# Shaping a minibinder against an SRCR domain of human M160

The target is a scavenger receptor cysteine-rich (SRCR) domain of the human scavenger receptor cysteine-rich type 1 protein M160. Its binding site combines acidic loops, a short strand and a patch of nonpolar side chains. The binder is a helical protein of 92 residues.

Target sequence: LRLVDGNNSCSGRVEVKFQERWGTICDDGWNLNTAAVVCRQLGCPSSFISSGVVNSPAVLRPIWLDDILCQGNELALWNCRHRGWGNHDCSHNEDVTLTCY

Starting binder: SLMMEAIRAIREIARETLAIIEEARRLRNITHDEVVRLAKESIMRMEKIANSPSVRRRLSKEEQRPVKREARKGEQAIEKEALELAEELASQ

At the start, binder helix 2 lies against target G29 through L32, S47 and F48. Helix 3 reaches target D67, while helix 4 runs from target D28 and D89, past the strand at S50, to F48 and Y101.

All structures and outcomes here come from computational prediction, and none is measured. Each step applies one or two swaps to the running best, the highest-ranked binder so far.

## Step 1: E79→H

E79→H leaves the binder's predicted hold on the target about as it was. On helix 4, the glutamate rests against target S50 and hydrogen-bonds to it. Histidine bonds to the backbone of S50 and also touches target F48, but binder N51 loses its bond to the target W30 backbone. Removing this negative charge is evidently not enough to help, and the starting design remains the running best.

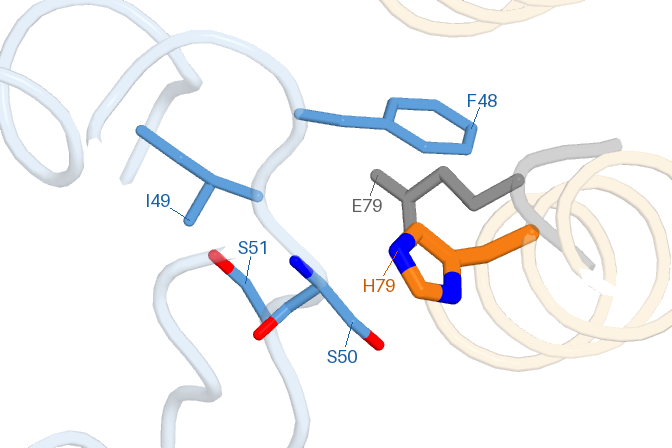
E79→H beside target F48 and S50, with the old side chain gray, the new one orange and target residues blue. In every panel, a dashed line is a polar contact in that particular model; the text follows the consensus of the predictions, so the two can differ.

## Step 2: E47→Q

For E47→Q, the computed call is slightly better. Either side chain, projecting from helix 2, lies against target N31 and hydrogen-bonds to the backbone of target L32, so the contacts do not explain the gain. A neutral amide may simply cost less to withdraw from water than a carboxylate. Q47 is carried forward.

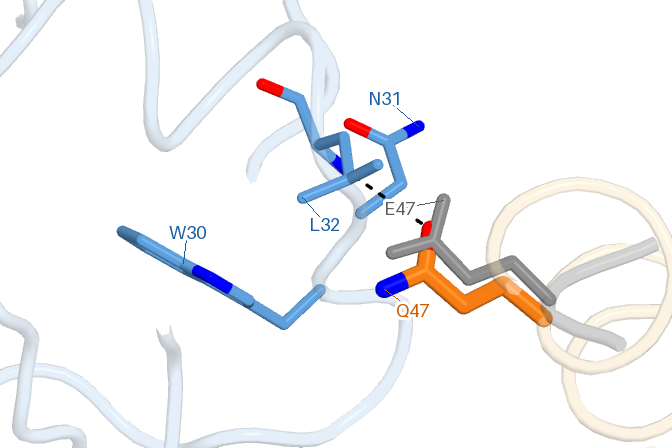
E47→Q with target W30, N31 and L32.

## Step 3: K40→T/K61→Y

In predicted binding, the K40→T/K61→Y variant is severely impaired. Binder K40, on helix 2, touches target L32 and F48 and bonds to the S47 backbone. Binder K61, on helix 4, forms salt bridges with target D28, D89 and E94. With both replaced, the binder cannot be placed reliably. Threonine lacks lysine's reach and neither newcomer has its charge, so either swap could be responsible. Both lysines stay.

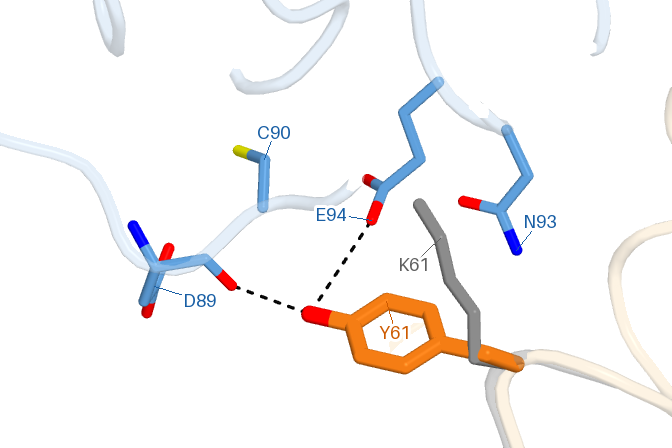
K61→Y near target D89, N93 and E94, with the old binder laid onto the new pose.

## Step 4: E79→V/S91→R

E79→V/S91→R is predicted to be a large improvement. Valine gives up the hydrogen bond to target S50, keeps contact with S50 and F48, and adds target Y101. Nearby, binder V35 and V36 gain contacts with target F48 and S47, respectively. Binder position 91, at the end of helix 4, makes no lasting contact as serine or arginine.

A compact nonpolar side chain plausibly suits the aromatic patch better than a carboxylate does, although neither swap is tested alone. Both enter the running best.

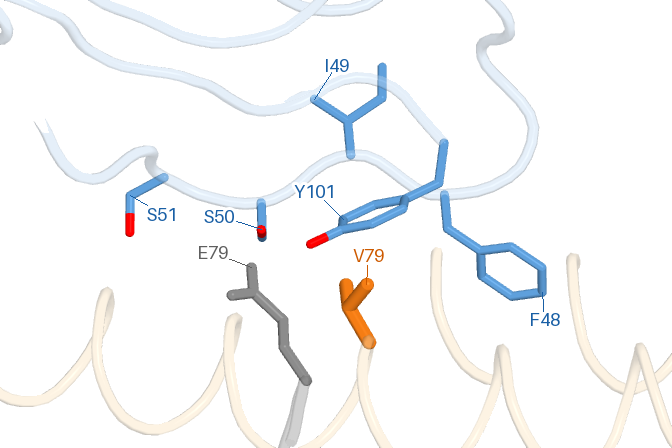
E79→V among target F48, S50 and Y101.

## Step 5: M44→I

M44→I leaves the modelled hold essentially where it was. Methionine and isoleucine both lean from helix 2 onto target L32, suggesting that this hydrophobic contact accepts either a flexible or a branched shape. The running best keeps M44.

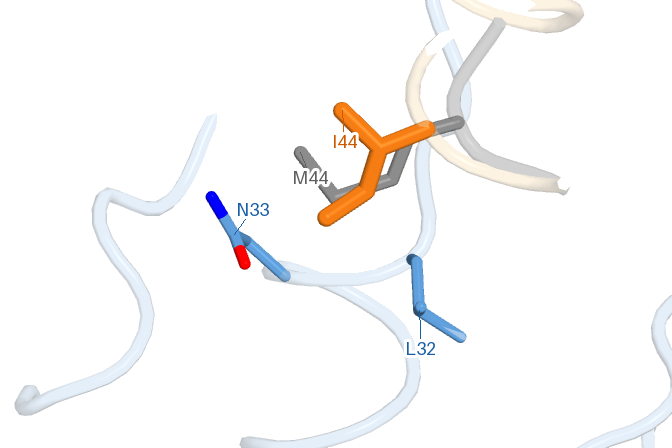
M44→I next to target L32 and N33.

## Step 6: R56→H

The predicted call on R56→H is far worse. The arginine on helix 3 forms a salt bridge with target D67, despite lying near the positive charge of target R83. With histidine, no dependable binding arrangement emerges. Histidine is shorter and mostly uncharged at neutral pH, so loss of the bridge is the likely cause. R56 is retained.

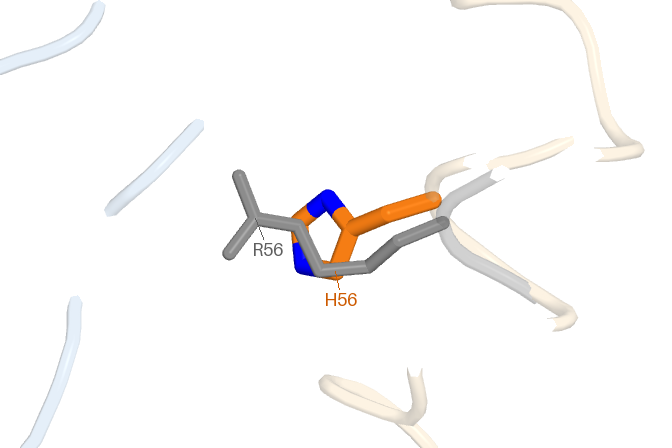
R56→H with the old binder laid onto the new pose and no target residue near enough to draw.

## Step 7: K68→N

Binding-wise, the K68→N variant is predicted to be about unchanged. The lysine, on helix 4, pairs with target D27, D28 and E94, whereas asparagine only hydrogen-bonds to D28. New contacts from binder R69 to target V53 and N93 may compensate. Some salt bridges thus appear replaceable, but with no gain to adopt, K68 stays.

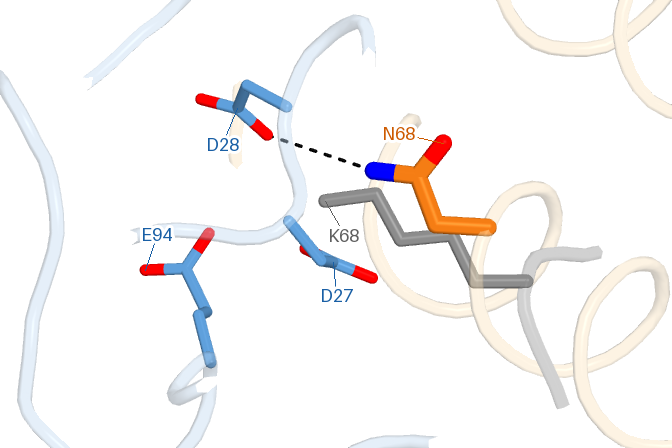
K68→N facing target D27, D28 and E94.

## Step 8: K68→Y

K68→Y is expected to be a setback. Tyrosine lies against target D27 and D28 without the lysine's salt bridges. Lost charge alone is a poor explanation, because neutral asparagine is tolerated here. More plausibly, a bulky ring shields the carboxylates from water without supplying the hydrogen bond that asparagine makes. The swap is dropped.

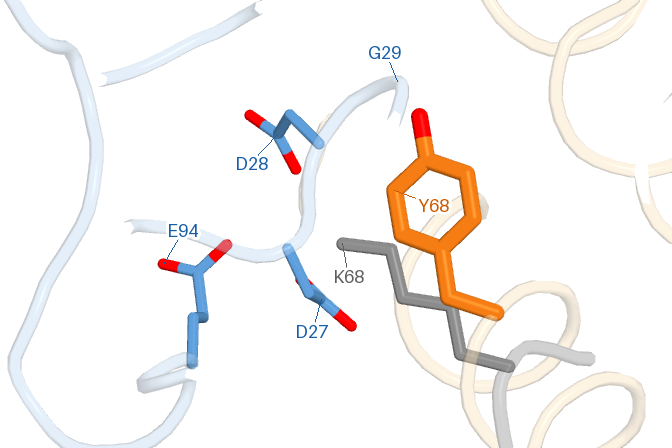
K68→Y with target D27, D28, G29 and E94.

## Step 9: K61→R

K61→R probably leaves the predicted hold looser than that of the running best. Arginine bridges the same target acids as lysine: D28, D89 and E94. Farther away, binder V35 and V36 lose their respective contacts with target F48 and S47. The larger charged group may shift the binder's seating, though the local contacts show no cause. K61 is kept.

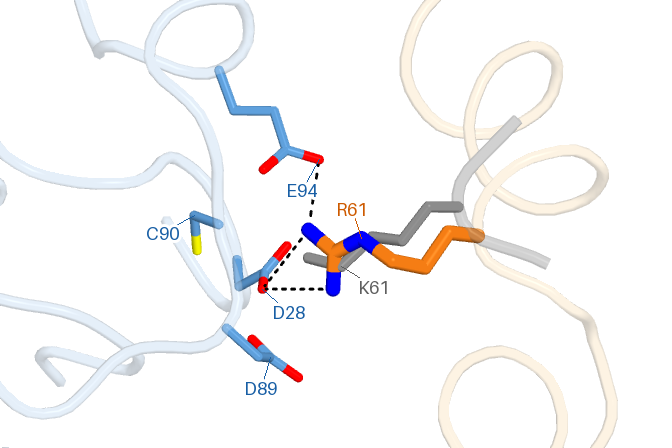
K61→R among target D28, D89 and E94.

## Step 10: V79→I/A82→N

For V79→I/A82→N, the modelled call is far worse. Isoleucine meets target F48, S50 and Y101 just as valine does, and asparagine takes over alanine's contact with F48. On helix 2, however, binder V35, V36 and I43 all lose contacts. Both helix 4 swaps add bulk, and one sets a polar amide against an aromatic ring. Crowding or polarity could be at fault, and neither swap is retained.

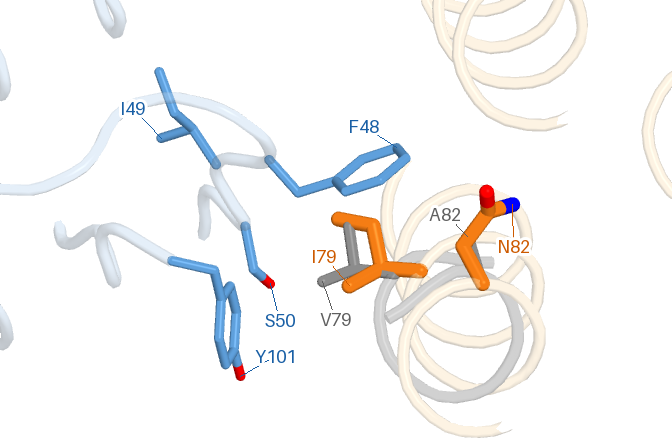
V79→I/A82→N beside target F48, S50 and Y101.

## Step 11: N51→I/R65→N

Computed binding of the N51→I/R65→N variant is greatly impaired. Binder N51, on helix 2, hydrogen-bonds to the backbone of target G29 and W30, while R65, on helix 4, only grazes target N93. The variant has no trustworthy position on the target. Isoleucine's side chain cannot form hydrogen bonds, which makes it the stronger suspect, though the two effects are not separated. Both swaps are discarded.

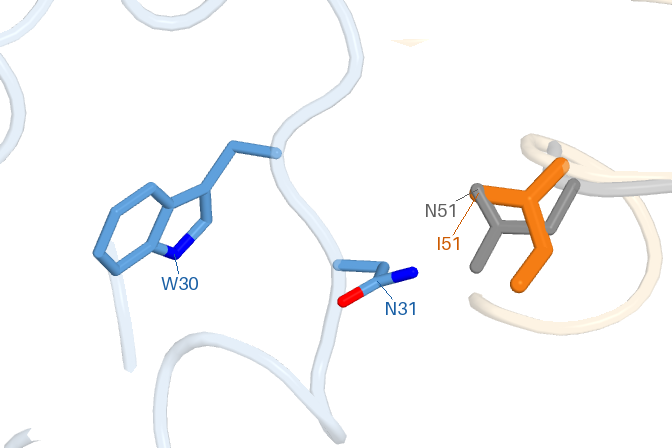
N51→I near target W30 and N31, with the old binder superimposed on the new pose.

## Step 12: R65→Y

R65→Y is likely a wash, according to the prediction. Tyrosine replaces a glancing contact with target N93 by packing and a hydrogen bond at target E94. Meanwhile binder I43 loses touch with target L32, which may offset the addition. The running best keeps R65.

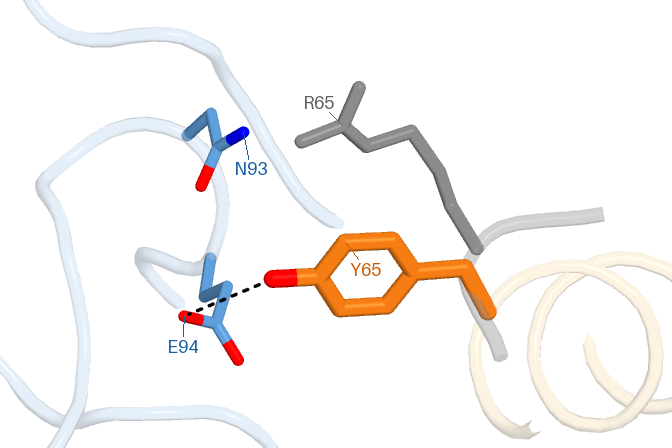
R65→Y alongside target N93 and E94.

## Step 13: N51→Y/V79→N

N51→Y/V79→N leaves the expected hold far looser, and the binder finds no convincing place to sit. Tyrosine puts a large ring where a small amide bonds to the backbone of target G29 and W30. Asparagine puts a polar group where valine meets target F48 and Y101. Either mismatch could account for the result, and the binder keeps N51 and V79.

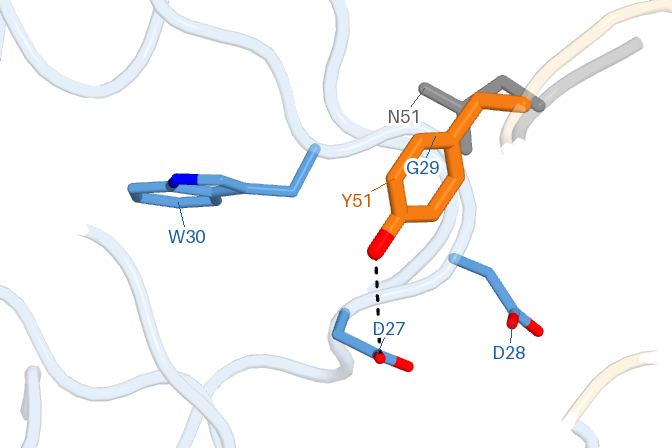
N51→Y by target D27, D28, G29 and W30.

## Step 14: L83→R

The computed call on L83→R is better. At this helix 4 position, leucine and arginine both rest on target F48 and Y101. Elsewhere, binder K40 gains contact with target S47, and binder K61 gains a hydrogen bond to the target D89 backbone.

Arginine can lay its hydrocarbon stem and flat, positive tip against aromatic rings. Such a cation–π attraction may explain the gain, although the contacts do not establish it. Binder R83 joins the running best.

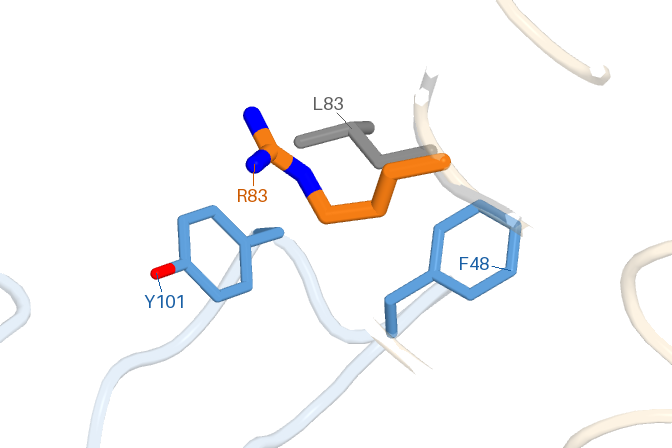
L83→R against target F48 and Y101.

## Step 15: V35→L

Binding-wise, the V35→L variant is modelled as roughly unchanged. Valine, on helix 2, only brushes target F48, and the longer leucine does no more. The position seems peripheral to the interface, and V35 remains.

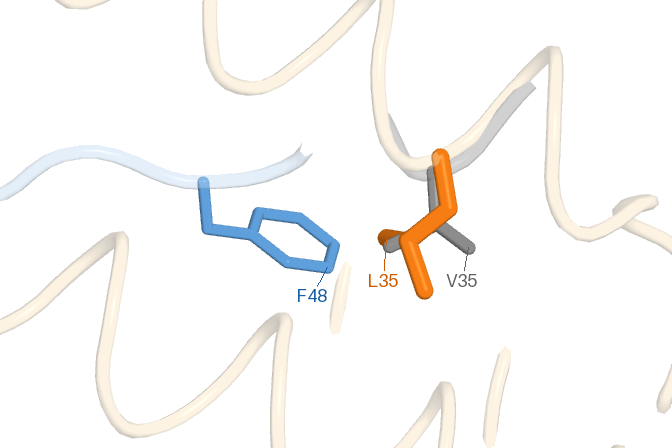
V35→L near target F48.

## Step 16: R83→M

R83→M in the binder is predicted to be a setback. Methionine still touches target F48 and Y101, but the contacts that binder K40 and K61 gain in step 14 disappear. Both leucine and methionine rank below arginine, suggesting that its charged tip offers something beyond nonpolar packing. The arginine stays.

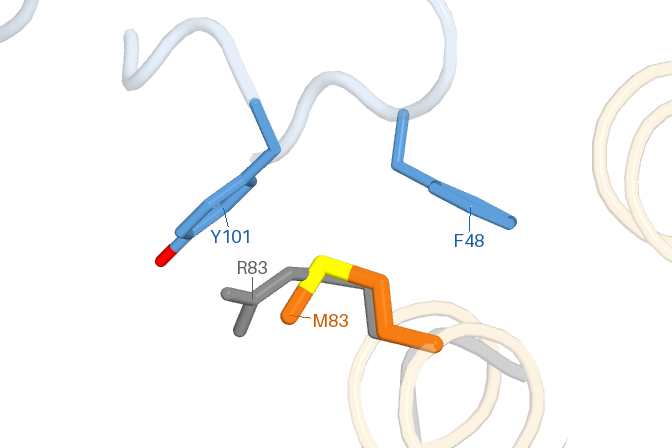
Binder R83→M with target F48 and Y101.

## Step 17: V36→Y

V36→Y loosens the predicted hold relative to the running best. Valine, on helix 2, fits against both target S47 and F48, while tyrosine retains only S47. The ring is probably too large for the space beside F48, so the bigger residue ends up with fewer partners. V36 is kept.

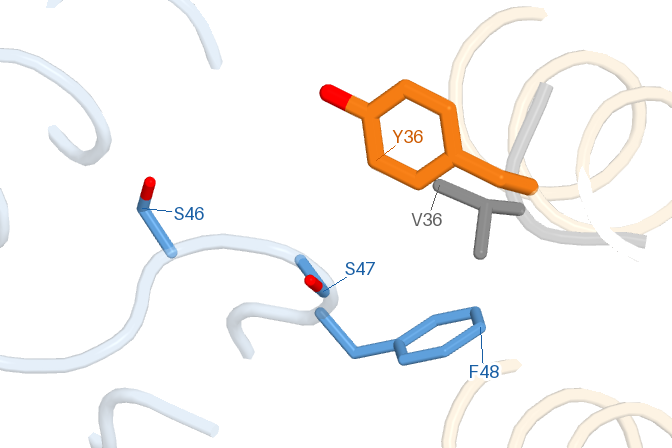
V36→Y beside target S46, S47 and F48.

## Step 18: A6→L/K40→R

For A6→L/K40→R, the predicted call is slightly worse. Binder position 6, on helix 1, has no persistent target contact in either form. At position 40, arginine keeps target L32 but trades packing against S47 for a hydrogen bond to the S46 backbone. Binder K61 also loses its bond to the target D89 backbone. The small decline could reflect these changes or an effect of L6 on the binder's fold. Neither swap is carried forward.

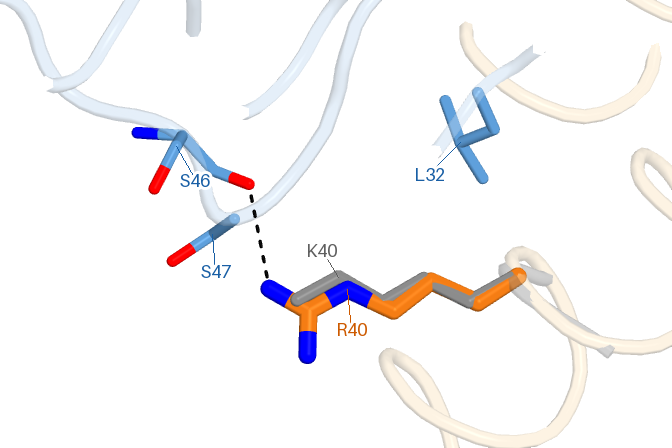
K40→R with target L32, S46 and S47.

## What this target wants from a binder

The best design overall is the step 14 variant, E47→Q/E79→V/L83→R/S91→R, which is predicted to bind far better than the start.

Final binder: SLMMEAIRAIREIARETLAIIEEARRLRNITHDEVVRLAKESIMRMQKIANSPSVRRRLSKEEQRPVKREARKGEQAIVKEARELAEELARQ

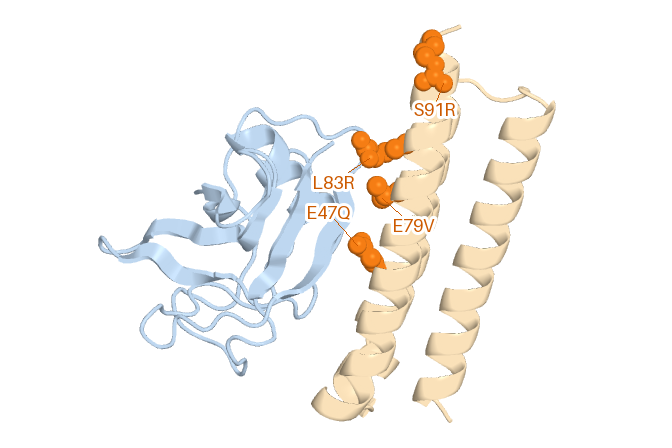
The final complex, with the target pale blue, the binder pale orange and side chains that differ from the start as orange spheres.

Around target F48 and Y101, the predictions favor compact nonpolar side chains, supplied by binder V36, A39, V79, A82 and A86, together with arginine at binder position 83. They disfavor tyrosine at 36, and the paired swaps that add bulk or polarity at 79 and 82 also fare poorly.

Along target G29 to L32, the favored design uses neutral amides, binder Q47 and N51, to hydrogen-bond to the backbone. Both variants that replace N51 rank far lower, though each carries a second swap. Binder K40, I43 and M44 cover target L32, with isoleucine also acceptable at 44.

At the acidic loops, the predictions favor binder R56 opposite target D67, and lysine, probably over arginine, at binder position 61 opposite target D28, D89 and E94. Binder R72 bridges to target D27 and binder E75 meets the target strand, but neither is varied. There is latitude at binder positions 35, 65 and 68, although tyrosine at 68 is disfavored. Above all, the predictions argue against crowding the aromatic patch, giving up backbone hydrogen bonds, or removing the positive charges at binder positions 56 and 61.